A surface that mixes oily, polar and charged side chains poses a chemical puzzle: burying the oily groups pays, but every polar group stripped of water needs a new partner. The site considered here, on an aspartyl/asparaginyl/proline hydroxylase domain-containing protein, is such a surface, built mostly from β-strands. The binder is a nanobody of 124 residues. All structures and outcomes below are computed rather than measured, and real binding may differ.

Target sequence: SAISTYGEAFSVMQPGTHVWPHTGPTNCRLRMHLGLVIPAPGCRIRCTDQTREWEEGKVLIFDDSFEHEVWQEADSYRLIFIVDVWHPELSQYQRQTLSPI

Starting binder sequence: EVQLVESGGGLVQPGGSLRLSCAASGFTVSDSYHSWVRQAPGKGLEWIGRISDDGDLLYNPSLKSLVTISRDNSKNTLYLQMNSLRAEDTATYYCAKIDVTENGGEFIFRFVYWGQGTTVTVSS

In silico complex, binder last:
Amino acid sequence: SAISTYGEAFSVMQPGTHVWPHTGPTNCRLRMHLGLVIPAPGCRIRCTDQTREWEEGKVLIFDDSFEHEVWQEADSYRLIFIVDVWHPELSQYQRQTLSPI
Amino acid sequence: EVQLVESGGGLVQPGGSLRLSCAASGFTVSDSYHSWVRQAPGKGLEWIGRISDDGDLLYNPSLKSLVTISRDNSKNTLYLQMNSLRAEDTATYYCAKIDVTENGGEFIFRFVYWGQGTTVTVSS
Repeated sequence: SAISTYGEAFSVMQPGTHVWPHTGPTNCRLRMHLGLVIPAPGCRIRCTDQTREWEEGKVLIFDDSFEHEVWQEADSYRLIFIVDVWHPELSQYQRQTLSPI
Repeated sequence: EVQLVESGGGLVQPGGSLRLSCAASGFTVSDSYHSWVRQAPGKGLEWIGRISDDGDLLYNPSLKSLVTISRDNSKNTLYLQMNSLRAEDTATYYCAKIDVTENGGEFIFRFVYWGQGTTVTVSS
């Protein structure tokens, strides 16, 4: 079958925002976040028991079917680019080009 | 048919100003969210800002002092005013109609329709 990305989007998060623990709408995708504008410190994401801060120019990859939670505790907007891929497509990306975070 | 047509690009001197236009057809601009993005030669996309259906503005902080987004509902047209232009502002500028998904206090913008872009060259 054809392999396709789920979608591409920008995500802007205002200072002081807390996204409560939640899961994504499906268990068959991975979500990639590329940091574009990342005020530091204070912009972080937790997936299960691991917490990371975004960094400008770097990619975070996580399975959003697991519980995750987000904080924006910096003083200006946080901007990321989001690519959702189905699991087989991400494995292909990882083998060929991407360096996981 | 939904269309977005950018115009107003061209050659401008450093320190100069330009106003770009995005004429919309097939829908009413005040019923949706819109974003400006740019792409410098050989570079990835850079988000400039967005205007909501209610007219609320959100800007890329690194560009906030250089740009102003506006909308004229009577002309069904979006604008990007750029001031104090520098060589690094050379890029193709696009306007887009976007879908917004809210997840808690986060706004996710998916680009649904794009214009073909207008090219701005900042050179002395």

Numbering runs sequentially along each chain and follows no antibody scheme. Each step edits the working design, meaning the best variant so far. At first this is the starting binder, which has no reliable predicted position on the target.

Problem 1. Is Gly105Ser/Phe111Asn, in the binder's CDR3 loop, something I'd regret ordering?

Solution. Probably; predicted binding gets worse. A flexible glycine gains a side chain and an aromatic ring becomes a polar amide. Neither version docks convincingly, so contacts cannot explain the decline.

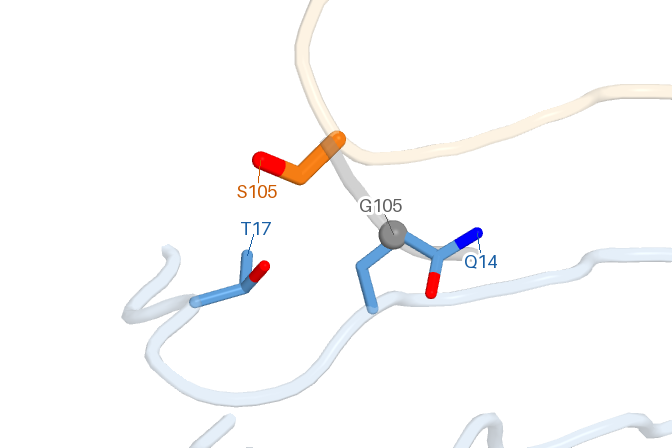
Gly105Ser near target Gln14 and Thr17, with the old binder laid onto the new pose, the old side chain gray, the new one orange and target residues blue. In every panel, a dashed line is a polar contact in that particular model; only those that persist from model to model count as bonds in the text.

Problem 2. Which direction does affinity move with Asn103Ile in CDR3?

Solution. Downward, in the prediction. A polar side chain becomes a branched hydrocarbon, which could be costly if it stays in water, but with both placements uncertain that is only a guess.

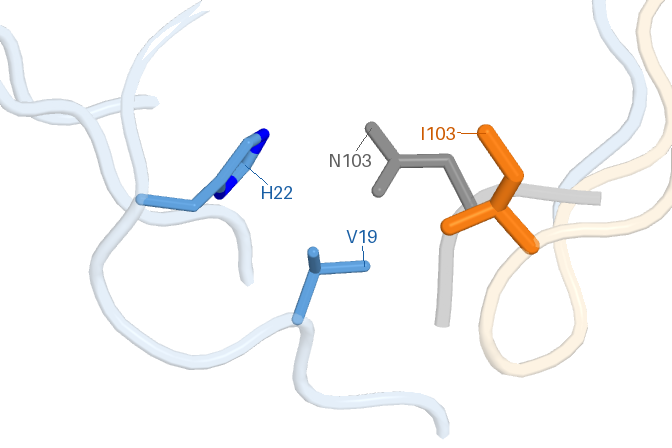
Asn103Ile with target Val19 and His22.

Problem 3. Does Glu106Thr in CDR3 favor or disfavor binding?

Solution. It is predicted to disfavor binding. The edit shortens the side chain and removes a negative charge. There is still no trustworthy complex to show which change matters.

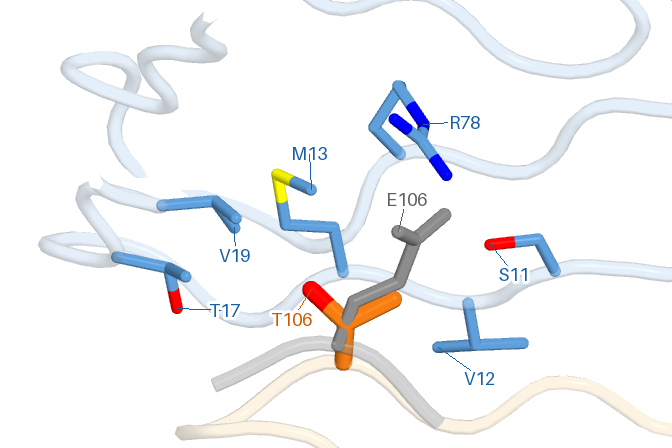
Glu106Thr with target residues including Ser11, Met13 and Arg78.

Problem 4. Relative to the working design, would Phe107Leu in CDR3 raise or lower binding?

Solution. It is expected to lower it. Leucine is smaller than phenylalanine but still hydrophobic, and the binder's position stays unresolved. The start remains the working design.

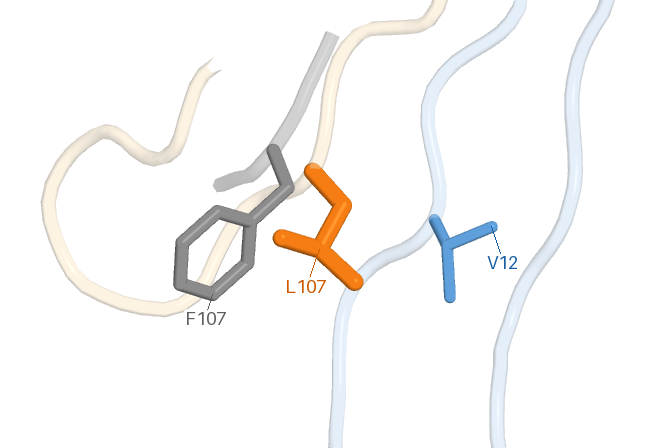
Phe107Leu beside target Val12.

Problem 5. Would I regret ordering Phe107Thr/Val112Ala, both in CDR3?

Solution. No, predicted binding improves greatly, and this becomes the working design. The binder now takes a definite position, with its Thr107 making a backbone-to-backbone hydrogen bond to target Val12. Binder Ala112 has no consistent target contact.

Threonine branches at its β-carbon and suits extended chains, so it may help CDR3 lie along the target strand in a way leucine does not. The edits arrive together, however, so neither can take the credit.

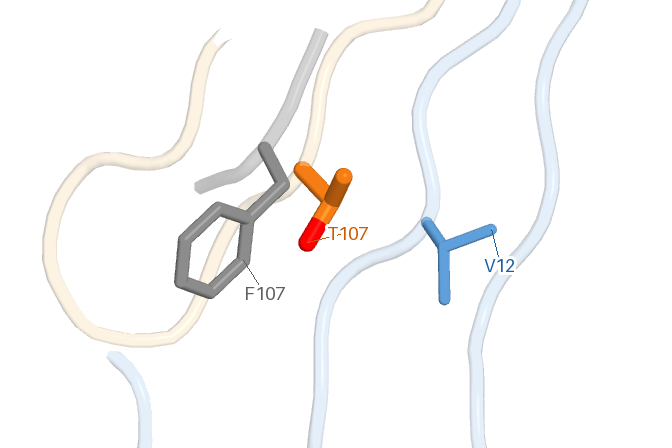
Phe107Thr beside target Val12.

Problem 6. Which way does affinity move with Gly105Tyr/Ile108Ala in CDR3?

Solution. Sharply downward, as computed. In the working design, Gly105 hydrogen-bonds to the backbone of target Gln14, and Ile108 rests against target Ser11. The variant has no dependable placement. A bulky ring may crowd the loop, or alanine may leave a gap in the packing, or both.

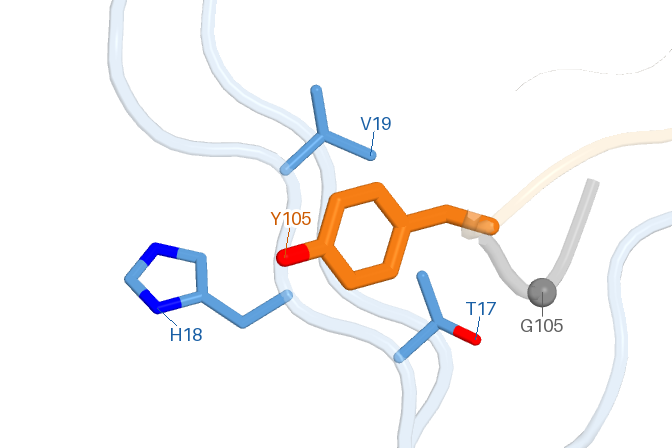
Gly105Tyr with target Thr17, His18 and Val19.

Problem 7. Is binding favored or disfavored by Ser35Leu in CDR1?

Solution. Strongly disfavored, the prediction says. Binder Ser35 only grazes target Phe10. Leucine might seem a natural partner for that ring, yet the complex becomes uncertain. Perhaps there is too little room for a larger side chain.

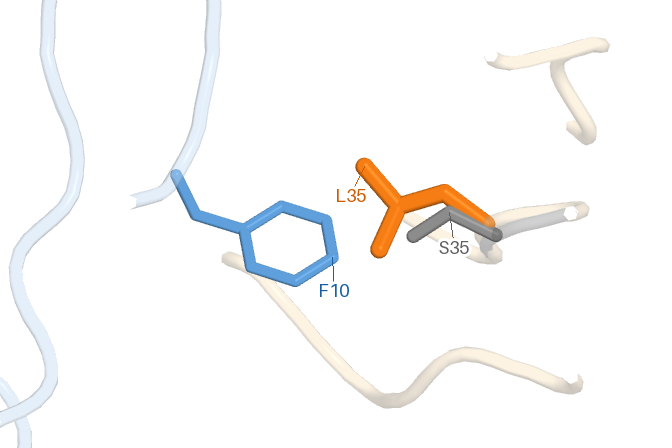
Ser35Leu near target Phe10, with the variant laid onto the earlier design's pose.

Problem 8. Would Gly105Asp/Glu106Arg in CDR3 raise or lower binding relative to the working design?

Solution. It is expected to lower it greatly. Beforehand, binder Gly105 pairs with target Gln14, while binder Glu106 hydrogen-bonds to target Ser11 and lies against Met13. Afterward, no arrangement is reliable. The new arginine may be repelled by nearby target Arg78, though losing the glycine could also be responsible.

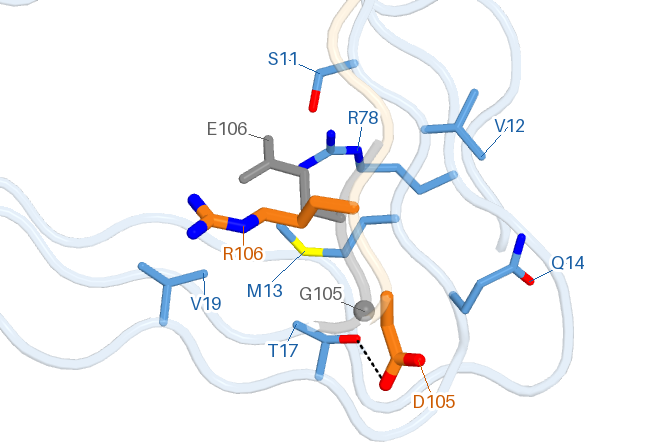
Gly105Asp/Glu106Arg with target residues including Ser11, Met13, Gln14 and Arg78.

Problem 9. Is Ser35Ile/Phe109Leu, spanning CDR1 and CDR3, an order I'd regret?

Solution. Probably; modelled binding gets far worse. Binder Phe109 bonds to the backbone of target Phe10 and packs against both Phe10 and Val12, while binder Ser35 sits at the fringe of Phe10. The variant no longer docks clearly. Added bulk at 35 may hurt, as step 7 suggests, so the cost of losing the ring is unknown.

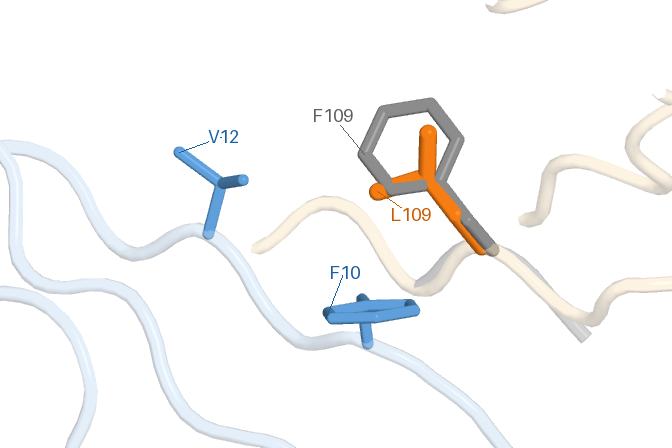
Phe109Leu with target Phe10 and Val12.

Problem 10. Where does affinity go with Val29Phe/Phe111Pro, in CDR1 and CDR3?

Solution. Downward, by prediction. Binder position 29 has no lasting target contact in either form. Binder Phe111 makes a backbone hydrogen bond with target Glu8 and packs against Glu8, Phe10 and Phe81. Proline keeps only the Phe10 contact, and binder Arg50 loses its own contact with Phe10. Proline lacks both a backbone NH and an aromatic ring, which plausibly explains the loss, although the edit at 29 may contribute.

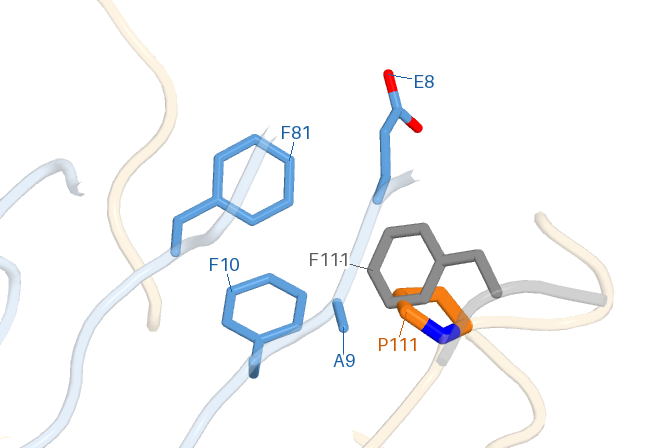
Phe111Pro with target Glu8, Ala9, Phe10 and Phe81.

Problem 11. Does His34Met in CDR1 work for or against binding?

Solution. It is predicted to favor binding, and it joins the working design. Neither histidine nor methionine steadily touches the target, so contacts do not explain the gain. Methionine may fit the nanobody's own interior better and support the binding face indirectly.

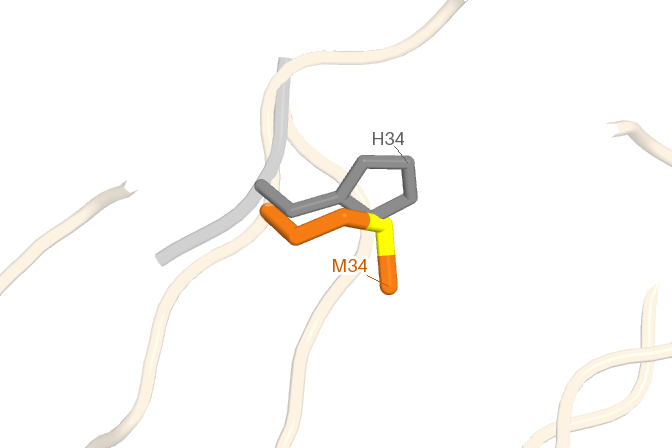
His34Met, with no target residue close enough to be drawn.

Problem 12. Compared with the working design, should Gly105Thr in CDR3 raise or lower binding?

Solution. Lower it, and by a wide predicted margin. Threonine keeps the backbone bond to target Gln14 and adds a hydrogen bond to target Thr17, while binder Ile98 gains contact with target Phe10. But binder framework residues Leu45, Trp47 and Pro61 lose their packing against target Phe81, Leu79 and Val37, respectively. The side chain appears to shift the whole binder, trading hydrophobic contact for a local hydrogen bond.

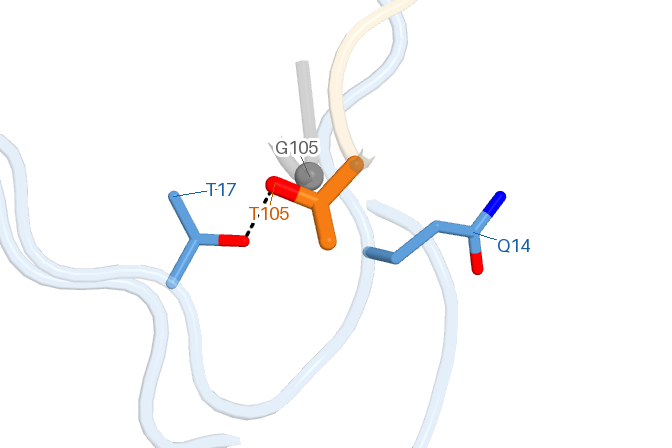
Gly105Thr with target Gln14 and Thr17.

Problem 13. Would I be sorry to have ordered Phe109Trp in CDR3?

Solution. Probably; computed binding is far worse. The phenylalanine pairs with the backbone of target Phe10 and covers Phe10 and Val12, whereas the tryptophan variant cannot be placed with confidence. Both are aromatic, so the larger double ring may simply fit this patch poorly.

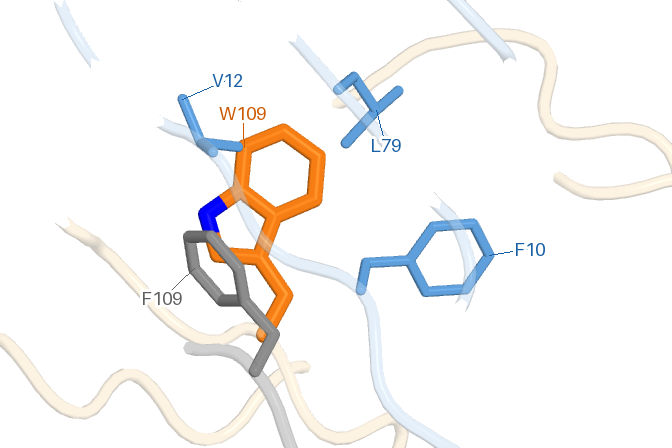
Phe109Trp with target Phe10, Val12 and Leu79.

Problem 14. In which direction does Thr107Phe/Phe111Pro in CDR3 move affinity?

Solution. Steeply downward, in the prediction. Binder Thr107 and Phe111 bond to the backbone of target Val12 and Glu8, respectively, and replacing both leaves the complex unresolved. Pro111 still allows docking in step 10, which hints that Thr107 matters, although the two variants also differ elsewhere.

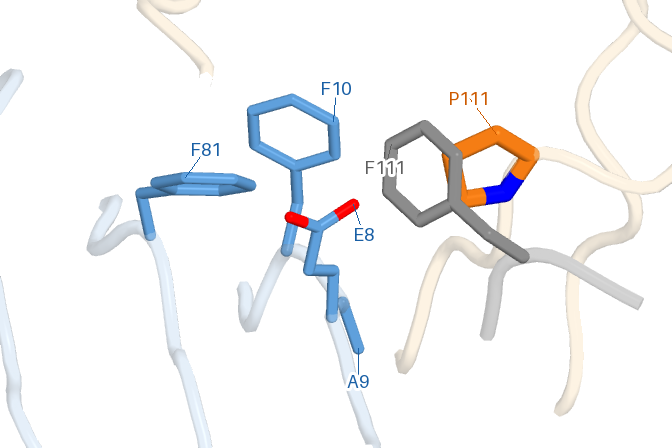
Phe111Pro beside target Glu8, Ala9, Phe10 and Phe81.

Problem 15. Does Gly105Ile in CDR3 favor or disfavor binding?

Solution. It heavily disfavors modelled binding. The glycine's backbone bond to target Gln14 gives way to an uncertain placement. Every replacement tried at 105 belongs to a poorer variant, and threonine and isoleucine do the damage alone. The loop probably needs glycine's small size or its unusual freedom of backbone angles.

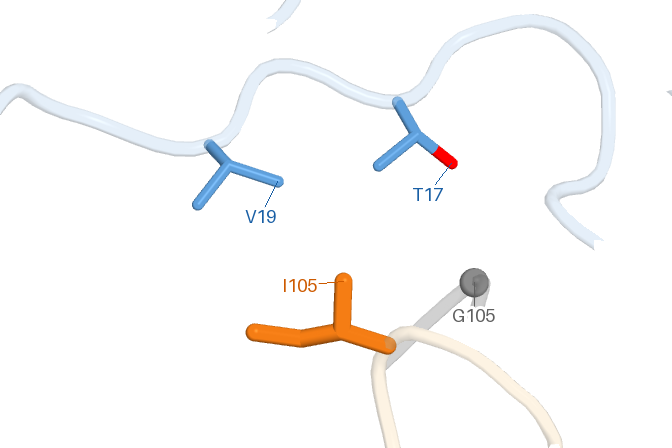
Gly105Ile with target Thr17 and Val19.

Problem 16. Would Tyr59Phe/Glu106Asp, in CDR2 and CDR3, raise or lower binding relative to the working design?

Solution. It is expected to raise it, and both edits are carried forward. Binder Tyr59 has no regular target contact, while Phe59, lacking the hydroxyl, just brushes target Leu79. Binder Asp106 keeps the hydrogen bond to target Ser11 and the packing against Met13, but loses the salt bridge that Glu106 makes with target Arg78. That bridge therefore seems dispensable. These small contact changes do not reveal which edit brings the gain.

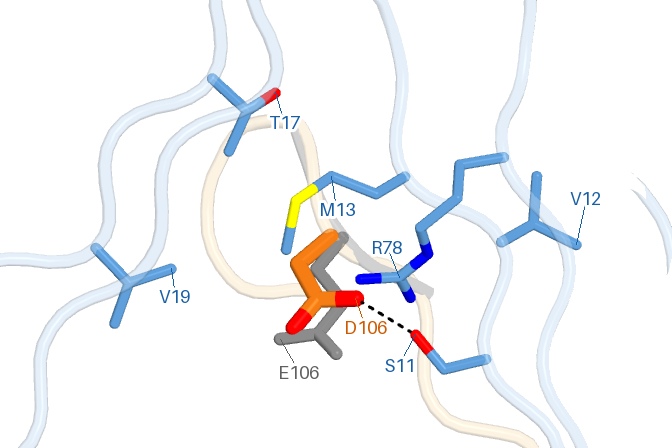
Glu106Asp with target residues including Ser11, Met13 and Arg78.

Problem 17. Is Phe111Asn in CDR3 something I'd regret ordering?

Solution. Probably; predicted binding falls a long way. Binder Phe111 bonds to the backbone of target Glu8 and nestles against Glu8, Ala9, Phe10 and Phe81. With asparagine, no convincing complex remains. Asparagine could in principle make the same backbone bond, so the hydrophobic ring is likely what is missed.

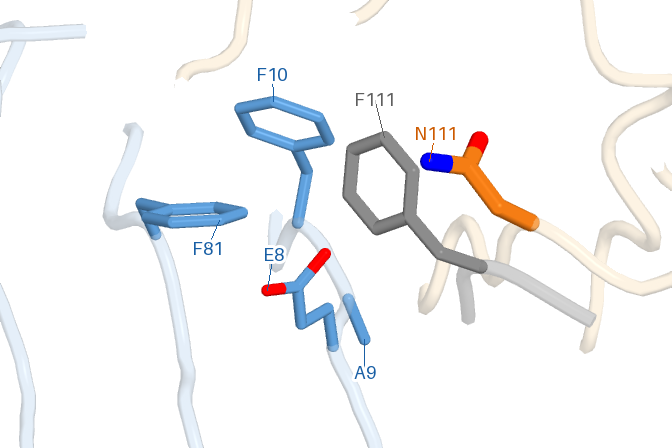
Phe111Asn with target Glu8, Ala9, Phe10 and Phe81.

The best design overall is the one from step 16. It carries His34Met/Tyr59Phe/Glu106Asp/Phe107Thr/Val112Ala and is predicted to bind far better than the start.

Final binder sequence: EVQLVESGGGLVQPGGSLRLSCAASGFTVSDSYMSWVRQAPGKGLEWIGRISDDGDLLFNPSLKSLVTISRDNSKNTLYLQMNSLRAEDTATYYCAKIDVTENGGDTIFRFAYWGQGTTVTVSS

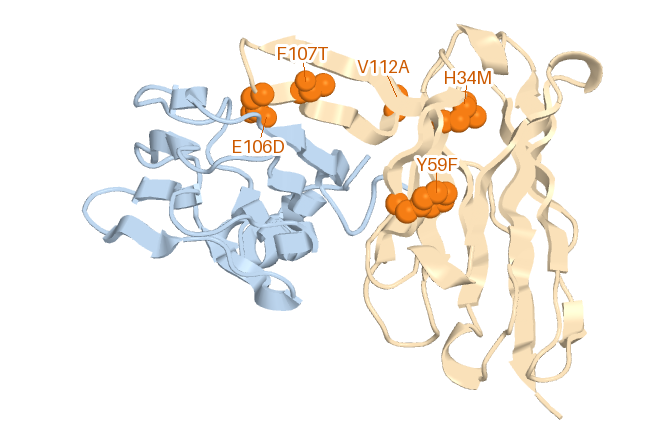
The whole final complex, with the target pale blue, the binder pale orange and side chains that differ from the start as orange spheres.

The predictions favor a binder whose CDR3 runs alongside the target's strand, with binder positions 105, 107, 109 and 111 bonding backbone to backbone with target Gln14, Val12, Phe10 and Glu8. They prefer glycine at 105 and phenylalanine at 109 and 111. An acidic residue at 106 and isoleucine at 108 meet target Ser11. Methionine at binder position 34 helps without a steady contact, while Thr107 with Ala112, and Phe59 with Asp106, are supported only as pairs.

Beside the strand pairing, the favored design covers the target's hydrophobic patch of Phe10, Leu36, Val37, Leu79 and Phe81 using binder Leu45, Trp47, Arg50, Leu58 and Pro61, with binder Trp114 resting against target Glu8. In the binder, the predictions argue against a side chain at 105, bulk at 35, isoleucine at 103, loss of the acid at 106, leucine at 107, tryptophan at 109, and asparagine or proline at 111. They also disfavor an extra hydrogen bond when it comes at the price of framework packing.